Substitutions in a minibinder against a Sphingomonas STAS/SEC14 domain protein

The target was a STAS/SEC14 domain-containing protein from Sphingomonas: MSTHFHPLMLSAPAYTIDEDESAGIVRMMVEGFFDQDILARHFDDNAAFVRRWRAAGRPIRVLIDANRLLPHTPQNQAFVMRSFERIYRPGDRVAILVGSSLVKMQMRRTHSFGEIIQFFLSEQGAVTWLKAYDL

The starting design was a 91-residue minibinder: DVEELIRLVKKYAKSFKSKEDYKKALKKLVDFVEEHDLNLDDIVDFLEDRYFDLDDEDDRDAVEELRELAENGDLEKLIFYIQYFFIFLAQ

Backbone model:
Amino acid sequence: MSTHFHPLMLSAPAYTIDEDESAGIVRMMVEGFFDQDILARHFDDNAAFVRRWRAAGRPIRVLIDANRLLPHTPQNQAFVMRSFERIYRPGDRVAILVGSSLVKMQMRRTHSFGEIIQFFLSEQGAVTWLKAYDL
Amino acid sequence: DVEELIRLVKKYAKSFKSKEDYKKALKKLVDFVEEHDLNLDDIVDFLEDRYFDLDDEDDRDAVEELRELAENGDLEKLIFYIQYFFIFLAQ
Repeated sequence: MSTHFHPLMLSAPAYTIDEDESAGIVRMMVEGFFDQDILARHFDDNAAFVRRWRAAGRPIRVLIDANRLLPHTPQNQAFVMRSFERIYRPGDRVAILVGSSLVKMQMRRTHSFGEIIQFFLSEQGAVTWLKAYDL
Repeated sequence: DVEELIRLVKKYAKSFKSKEDYKKALKKLVDFVEEHDLNLDDIVDFLEDRYFDLDDEDDRDAVEELRELAENGDLEKLIFYIQYFFIFLAQ
């Protein structure tokens, strides 16, 4: 008898935030199915690091590994969108790694932050974009 | 019947509120496919014809991914991502 659950359904909700000042990139990982409490904590931590990096004169460049993230409920998705808008500004770059082309397509359809947020299937492409200078 | 499968996917996507809802729906949908001996390529054909614009590169990439899952016989993974797709459309 095969299991009827995708391996991603086994992940407990978790996130990490690792500030790599020498690389100029903040690396995050998000996984599992987030409830409102975990989301609120995650974005409070985002706001805190953004304030510190701006105060230090550092550009905001974020890499989020979302390969193991499950879909949000509509309420939580709305909270995510409001939180990104509250914390990030034009000139910031947030690269989100996703695990499938279908997920990438769907994420791009709902995230209308144009120049701030982009989605990638590979870390190399994401890091290249995060480090690219404006022309 | 592939149409009935997709109707069930849409129904479950509209009521999605938790991880447990997703798990329950996944099990029911996989069971439906197995019980009706549905052809996975037919499922992808149905979705391609109705939900994707192949003039769009992202849509082509997404369909190609679904096609690979069907060709590999990855039923659970195929249904998982079909659910993901419709949960998003239901918003």

The site spanned two neighbouring surfaces. Target Met9, Phe33, Leu70 and Pro71 formed a hydrophobic patch, covered by binder Phe16, Lys19, Tyr22, Phe80 and Tyr84. Beside it, a target helix running from Ser101 to Thr110 presented Leu102, Met105, Arg108 and Arg109, mainly to the binder's fourth and fifth helices. All structures and outcomes here were computed, and no binding was measured. Each variant was made from, and compared with, the best design so far, called the parent.

D58N with Y81H was predicted to bind worse than the starting design. The neutral Asn58 gave up the aspartate's salt bridge to target Arg108, while His81 lay against target Leu102 instead of Ser100 and Val103. Either the missing charge or the smaller, more polar ring could have been responsible.

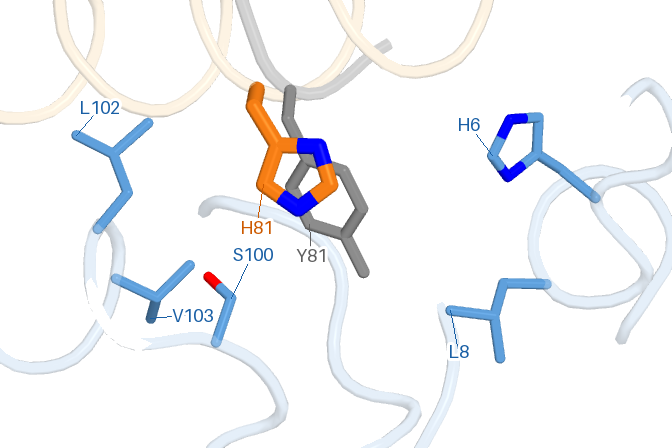
Y81H near target His6, Leu8, Ser100, Leu102 and Val103, with the old side chain gray, the new one orange and the target blue. In every panel, a dashed line is a polar contact in that particular model; the description keeps to bonds found in a majority of the models.

F16R with Y84F also lowered predicted binding. Arg16 traded aromatic packing on target Phe33 and Thr73 for a hydrogen bond to the His72 backbone. Phe84 kept the tyrosine's contacts and added target Leu70, so the ring lost at binder position 16 seemed the likelier cost.

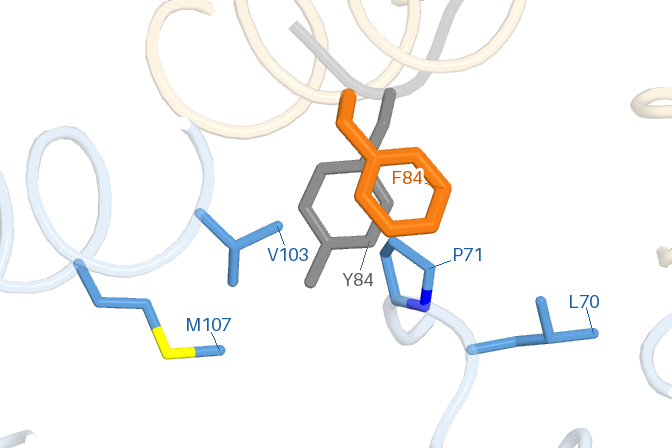
Y84F beside target Leu70, Pro71, Val103 and Met107.

Combining E65R with Y81H gave far worse predicted binding, and the binder could not be placed reliably. In the parent, Glu65 hydrogen-bonded to target Ser100 and the backbone of Ser101 and Leu102. A carboxylate suits the exposed amides at the start of a helix, whereas arginine probably does not, although His81 may have contributed.

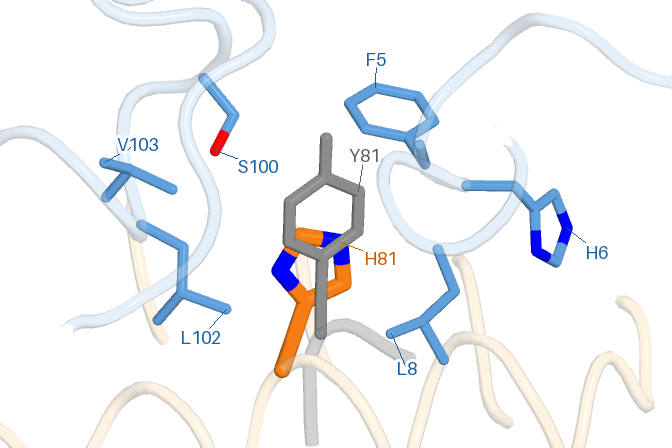
Y81H with target Phe5, Ser100, Leu102 and Val103.

The variant carrying K17Q and L89E was predicted to bind better and became the parent. Leu89 had only grazed target Gln106, but Glu89 formed a salt bridge with target Arg109, a plausible source of the gain. Gln17 stayed as peripheral as the lysine had been, though its neighbour Phe16 picked up target Pro71.

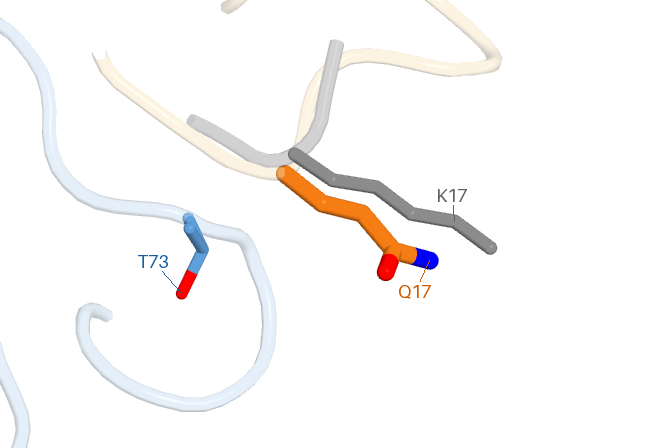
K17Q near target Thr73.

F52A with A62V was predicted to bind far worse. Removing the Phe52 ring ended its packing against target Leu102 and Met105. Val62 kept the alanine's contacts with those residues and added Ser101, but binder Glu65 lost its hydrogen bond to target Ser100. The valine apparently could not make up for these losses.

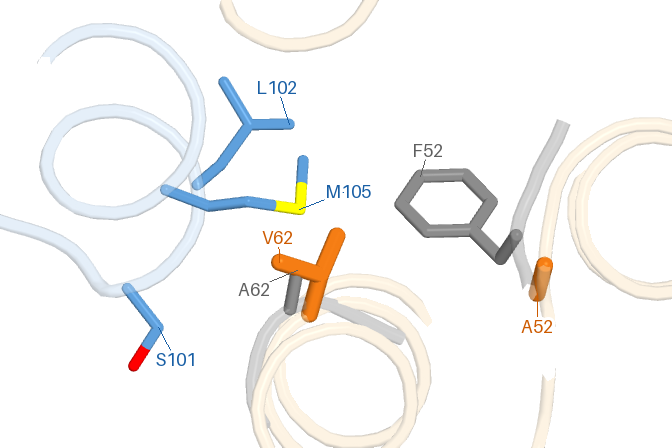
A62V and F52A beside target Ser101, Leu102 and Met105.

Predicted binding was also far worse for F16T with E65S, which yielded no dependable complex. Phe16 had covered target Phe33 and Pro71 through Thr73, and Glu65 had held the start of the target helix. Shortening both side chains may have loosened two separate anchors at once.

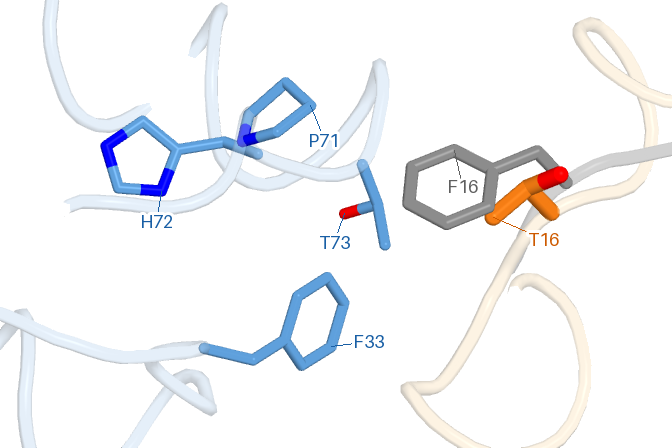
F16T among target Phe33, Pro71, His72 and Thr73.

F80V and E89I together made predicted binding far worse. Phe80 had rested on target His6, Pro7, Leu8 and Leu70, whereas valine scarcely reached Pro7. Ile89 could not keep the salt bridge to target Arg109, and binder Phe16 and Tyr22 both came away from target Pro71.

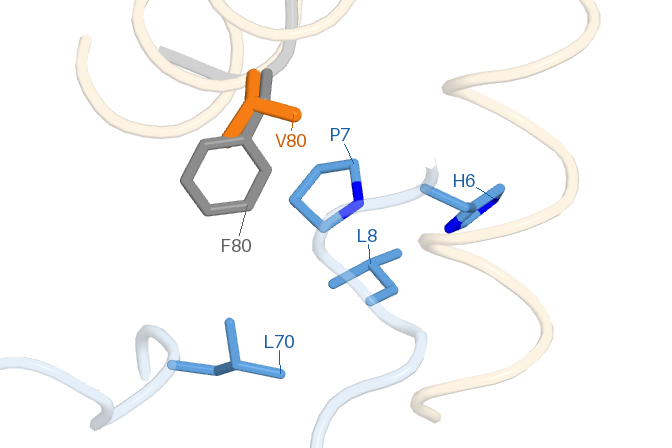
F80V with target His6, Pro7, Leu8 and Leu70.

S18L with A62M was likewise predicted to bind far worse, with no trustworthy placement on the target. Ser18 had been marginal to the interface, while Ala62 sat directly against target Leu102 and Met105. Methionine may have been too long for that space, though an effect of leucine on the binder's loop could not be excluded.

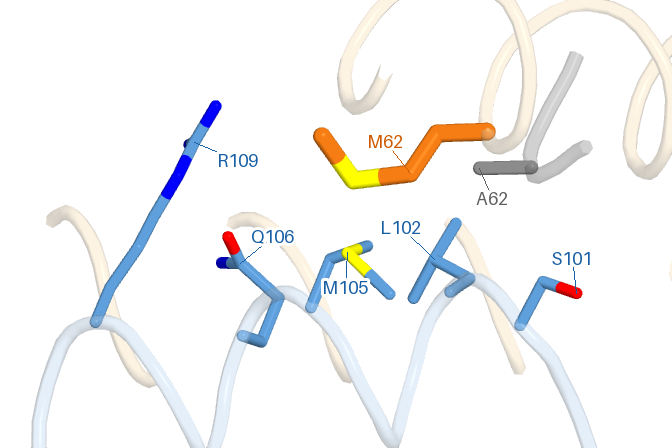
A62M facing target Ser101, Leu102, Met105, Gln106 and Arg109.

For Y22K with I87V, the prediction was again far worse binding. Lys22 touched target Met9 in place of Leu8 and Pro71, and the shorter Val87 hardly reached that proline. Binder Phe16 lost it too, suggesting that burial of target Pro71 mattered.

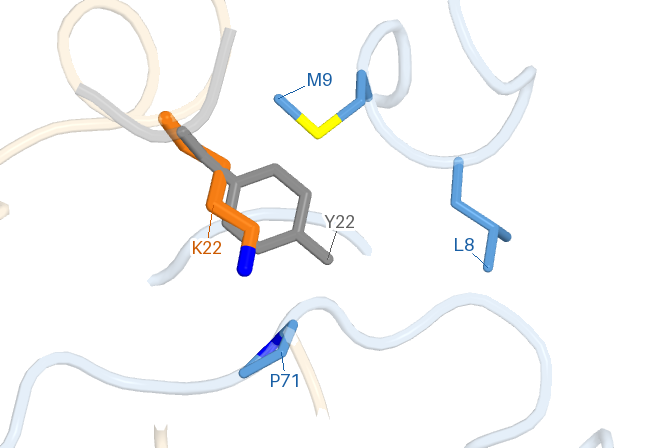
Y22K near target Leu8, Met9 and Pro71.

F16Y with Y81L was predicted to bind better, and both substitutions were carried forward. Tyr16 retained packing on target Phe33, Pro71 and Thr73 and added a hydrogen bond to the Pro71 backbone. Leu81 only brushed target Ser100, Leu102 and Val103, where the tyrosine had packed. The new hydrogen bond was the more visible explanation, but neither substitution was tested alone.

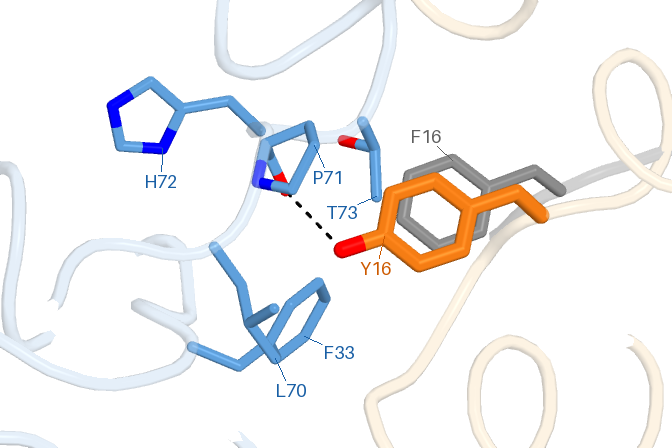
F16Y among target Phe33, Leu70, Pro71, His72 and Thr73.

Against this parent, Y22I with E65D was predicted to bind far worse. Ile22 kept target Pro71 but lost Met9. Asp65 still reached the backbone of target Ser101 and Leu102 but, being one methylene shorter, no longer bonded to Ser100. Binder Phe52 and Phe80 also lost some packing, so the damage seemed to spread beyond the substituted positions.

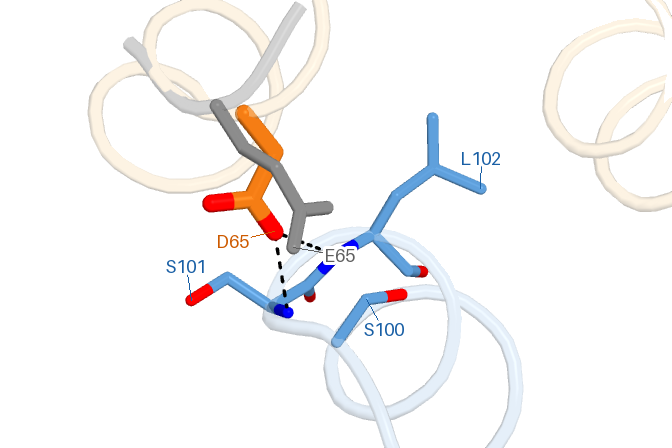
E65D beside target Ser100, Ser101 and Leu102.

L66V with L81F gave worse predicted binding. Both positions gained contact, Val66 with target Leu102 and Phe81 with target Phe5, Ser100 and Val103. However, the hydrogen bond from binder Glu65 to target Ser100 disappeared, which may have outweighed the extra packing.

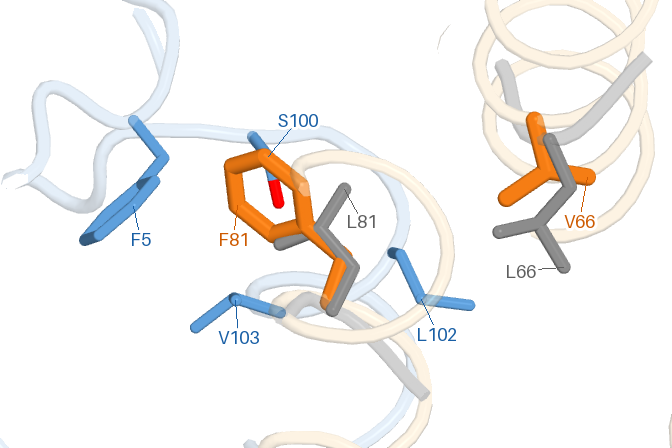
L81F and L66V with target Phe5, Ser100, Leu102 and Val103.

D58W with E76L left predicted binding essentially unchanged, and the parent was kept. Trp58 gave up the salt bridge to target Arg108 and lay against Lys104, Met105 and Arg108. Binder Asp56 and Asp59 paired with that arginine instead, perhaps compensating. Binder position 76 had no consistent target contact before or after.

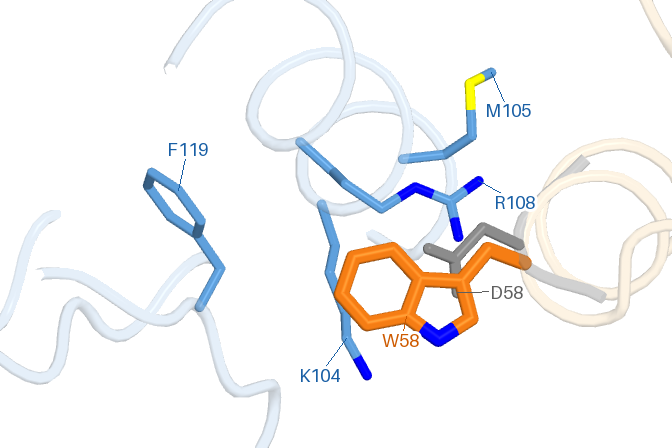
D58W near target Lys104, Met105, Arg108 and Phe119.

The variant with D74E and L81V was predicted to bind worse. Binder position 74 went from grazing target Met1 to having no stable partner, and Val81 packed against target Leu102, which the leucine had only skimmed. These contacts did not explain the decline.

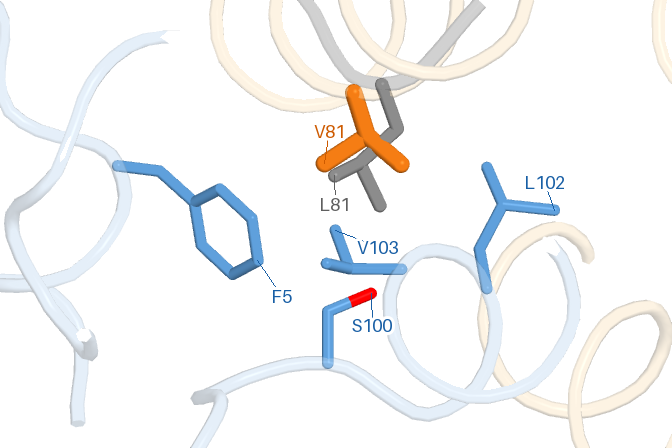
L81V beside target Phe5, Ser100, Leu102 and Val103.

K23I with F80Y was predicted to bind about as well as the parent and was not retained. Both positions still touched target Met9, but Tyr80 lost target Leu70. Gains elsewhere, including a hydrogen bond from binder Lys19 to the target Met9 backbone, may have balanced lost packing around Leu70 and Pro71.

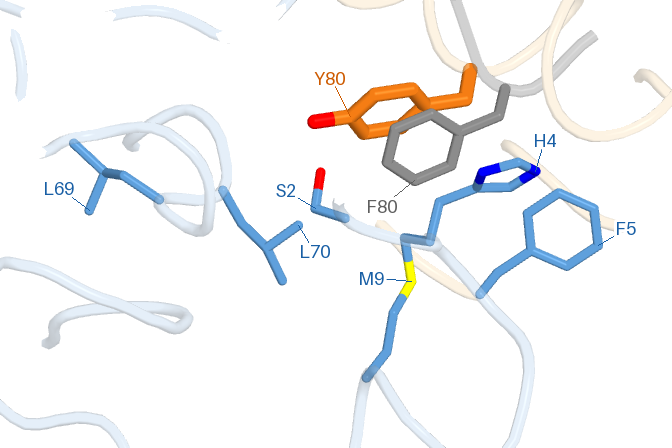
F80Y among target Phe5, Met9, Leu69 and Leu70.

D59E with A62V was predicted to bind better and became the parent. The longer Glu59 preserved the salt bridge to target Arg109 while also packing against Met105, and Val62 added target Ser101 to the alanine's contacts. This time binder Glu65 kept its bond to target Ser100. Valine was thus tolerated, suggesting that its earlier poor showing arose from F52A or the different background.

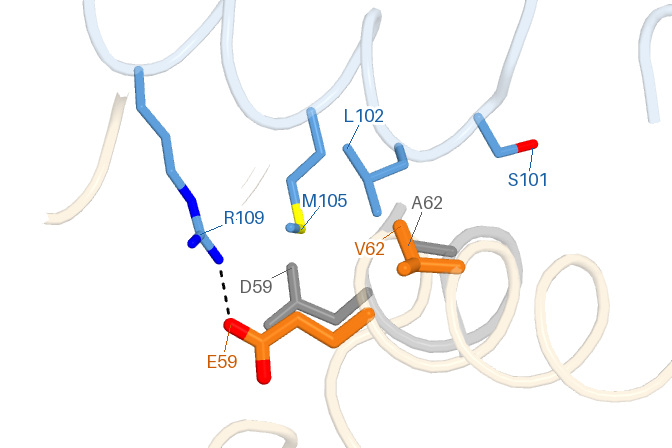
A62V and D59E facing target Ser101, Leu102, Met105 and Arg109.

That variant was the best overall. It carried F16Y, K17Q, D59E, A62V, Y81L and L89E, had a confidently modelled interface, and was predicted to bind far better than the starting design. Its sequence was: DVEELIRLVKKYAKSYQSKEDYKKALKKLVDFVEEHDLNLDDIVDFLEDRYFDLDDEDERDVVEELRELAENGDLEKLIFLIQYFFIFEAQ

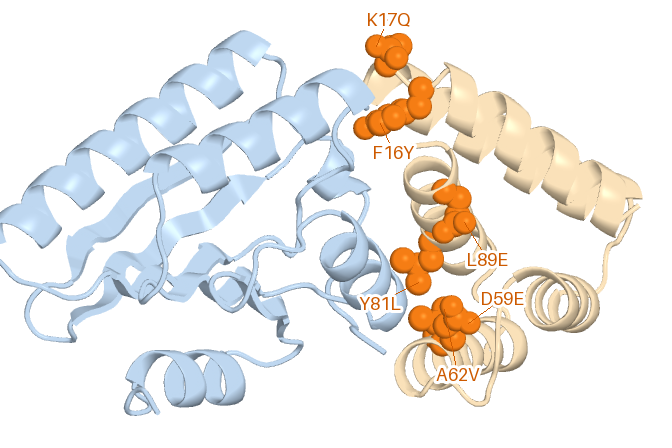
The final complex, with the target pale blue, the binder pale orange and the substituted side chains as orange spheres.

Because substitutions came in pairs, the preferences of individual positions remained inferences. Over the target's hydrophobic patch, the predictions favored aromatic rings at binder positions 16, 22 and 80, with Tyr16 also bonding to the target Pro71 backbone. Binder Tyr84, Phe85, Ile87 and Phe88 continued the hydrophobic surface from that proline onto the target helix. Along this helix, the predictions favored glutamate at binder position 65 for target Ser100 and the adjoining backbone, glutamates at 59 and 89 for target Arg109, and a compact side chain such as valine at 62. Leucine served at binder position 81, where more contact was no guarantee of improvement.

The predictions argued against removing the rings at binder positions 16, 22, 52 or 80, placing a long side chain at 62, or shortening Glu65 or reversing its charge. Added packing did not pay when it came with the loss of that glutamate's hydrogen bond to target Ser100.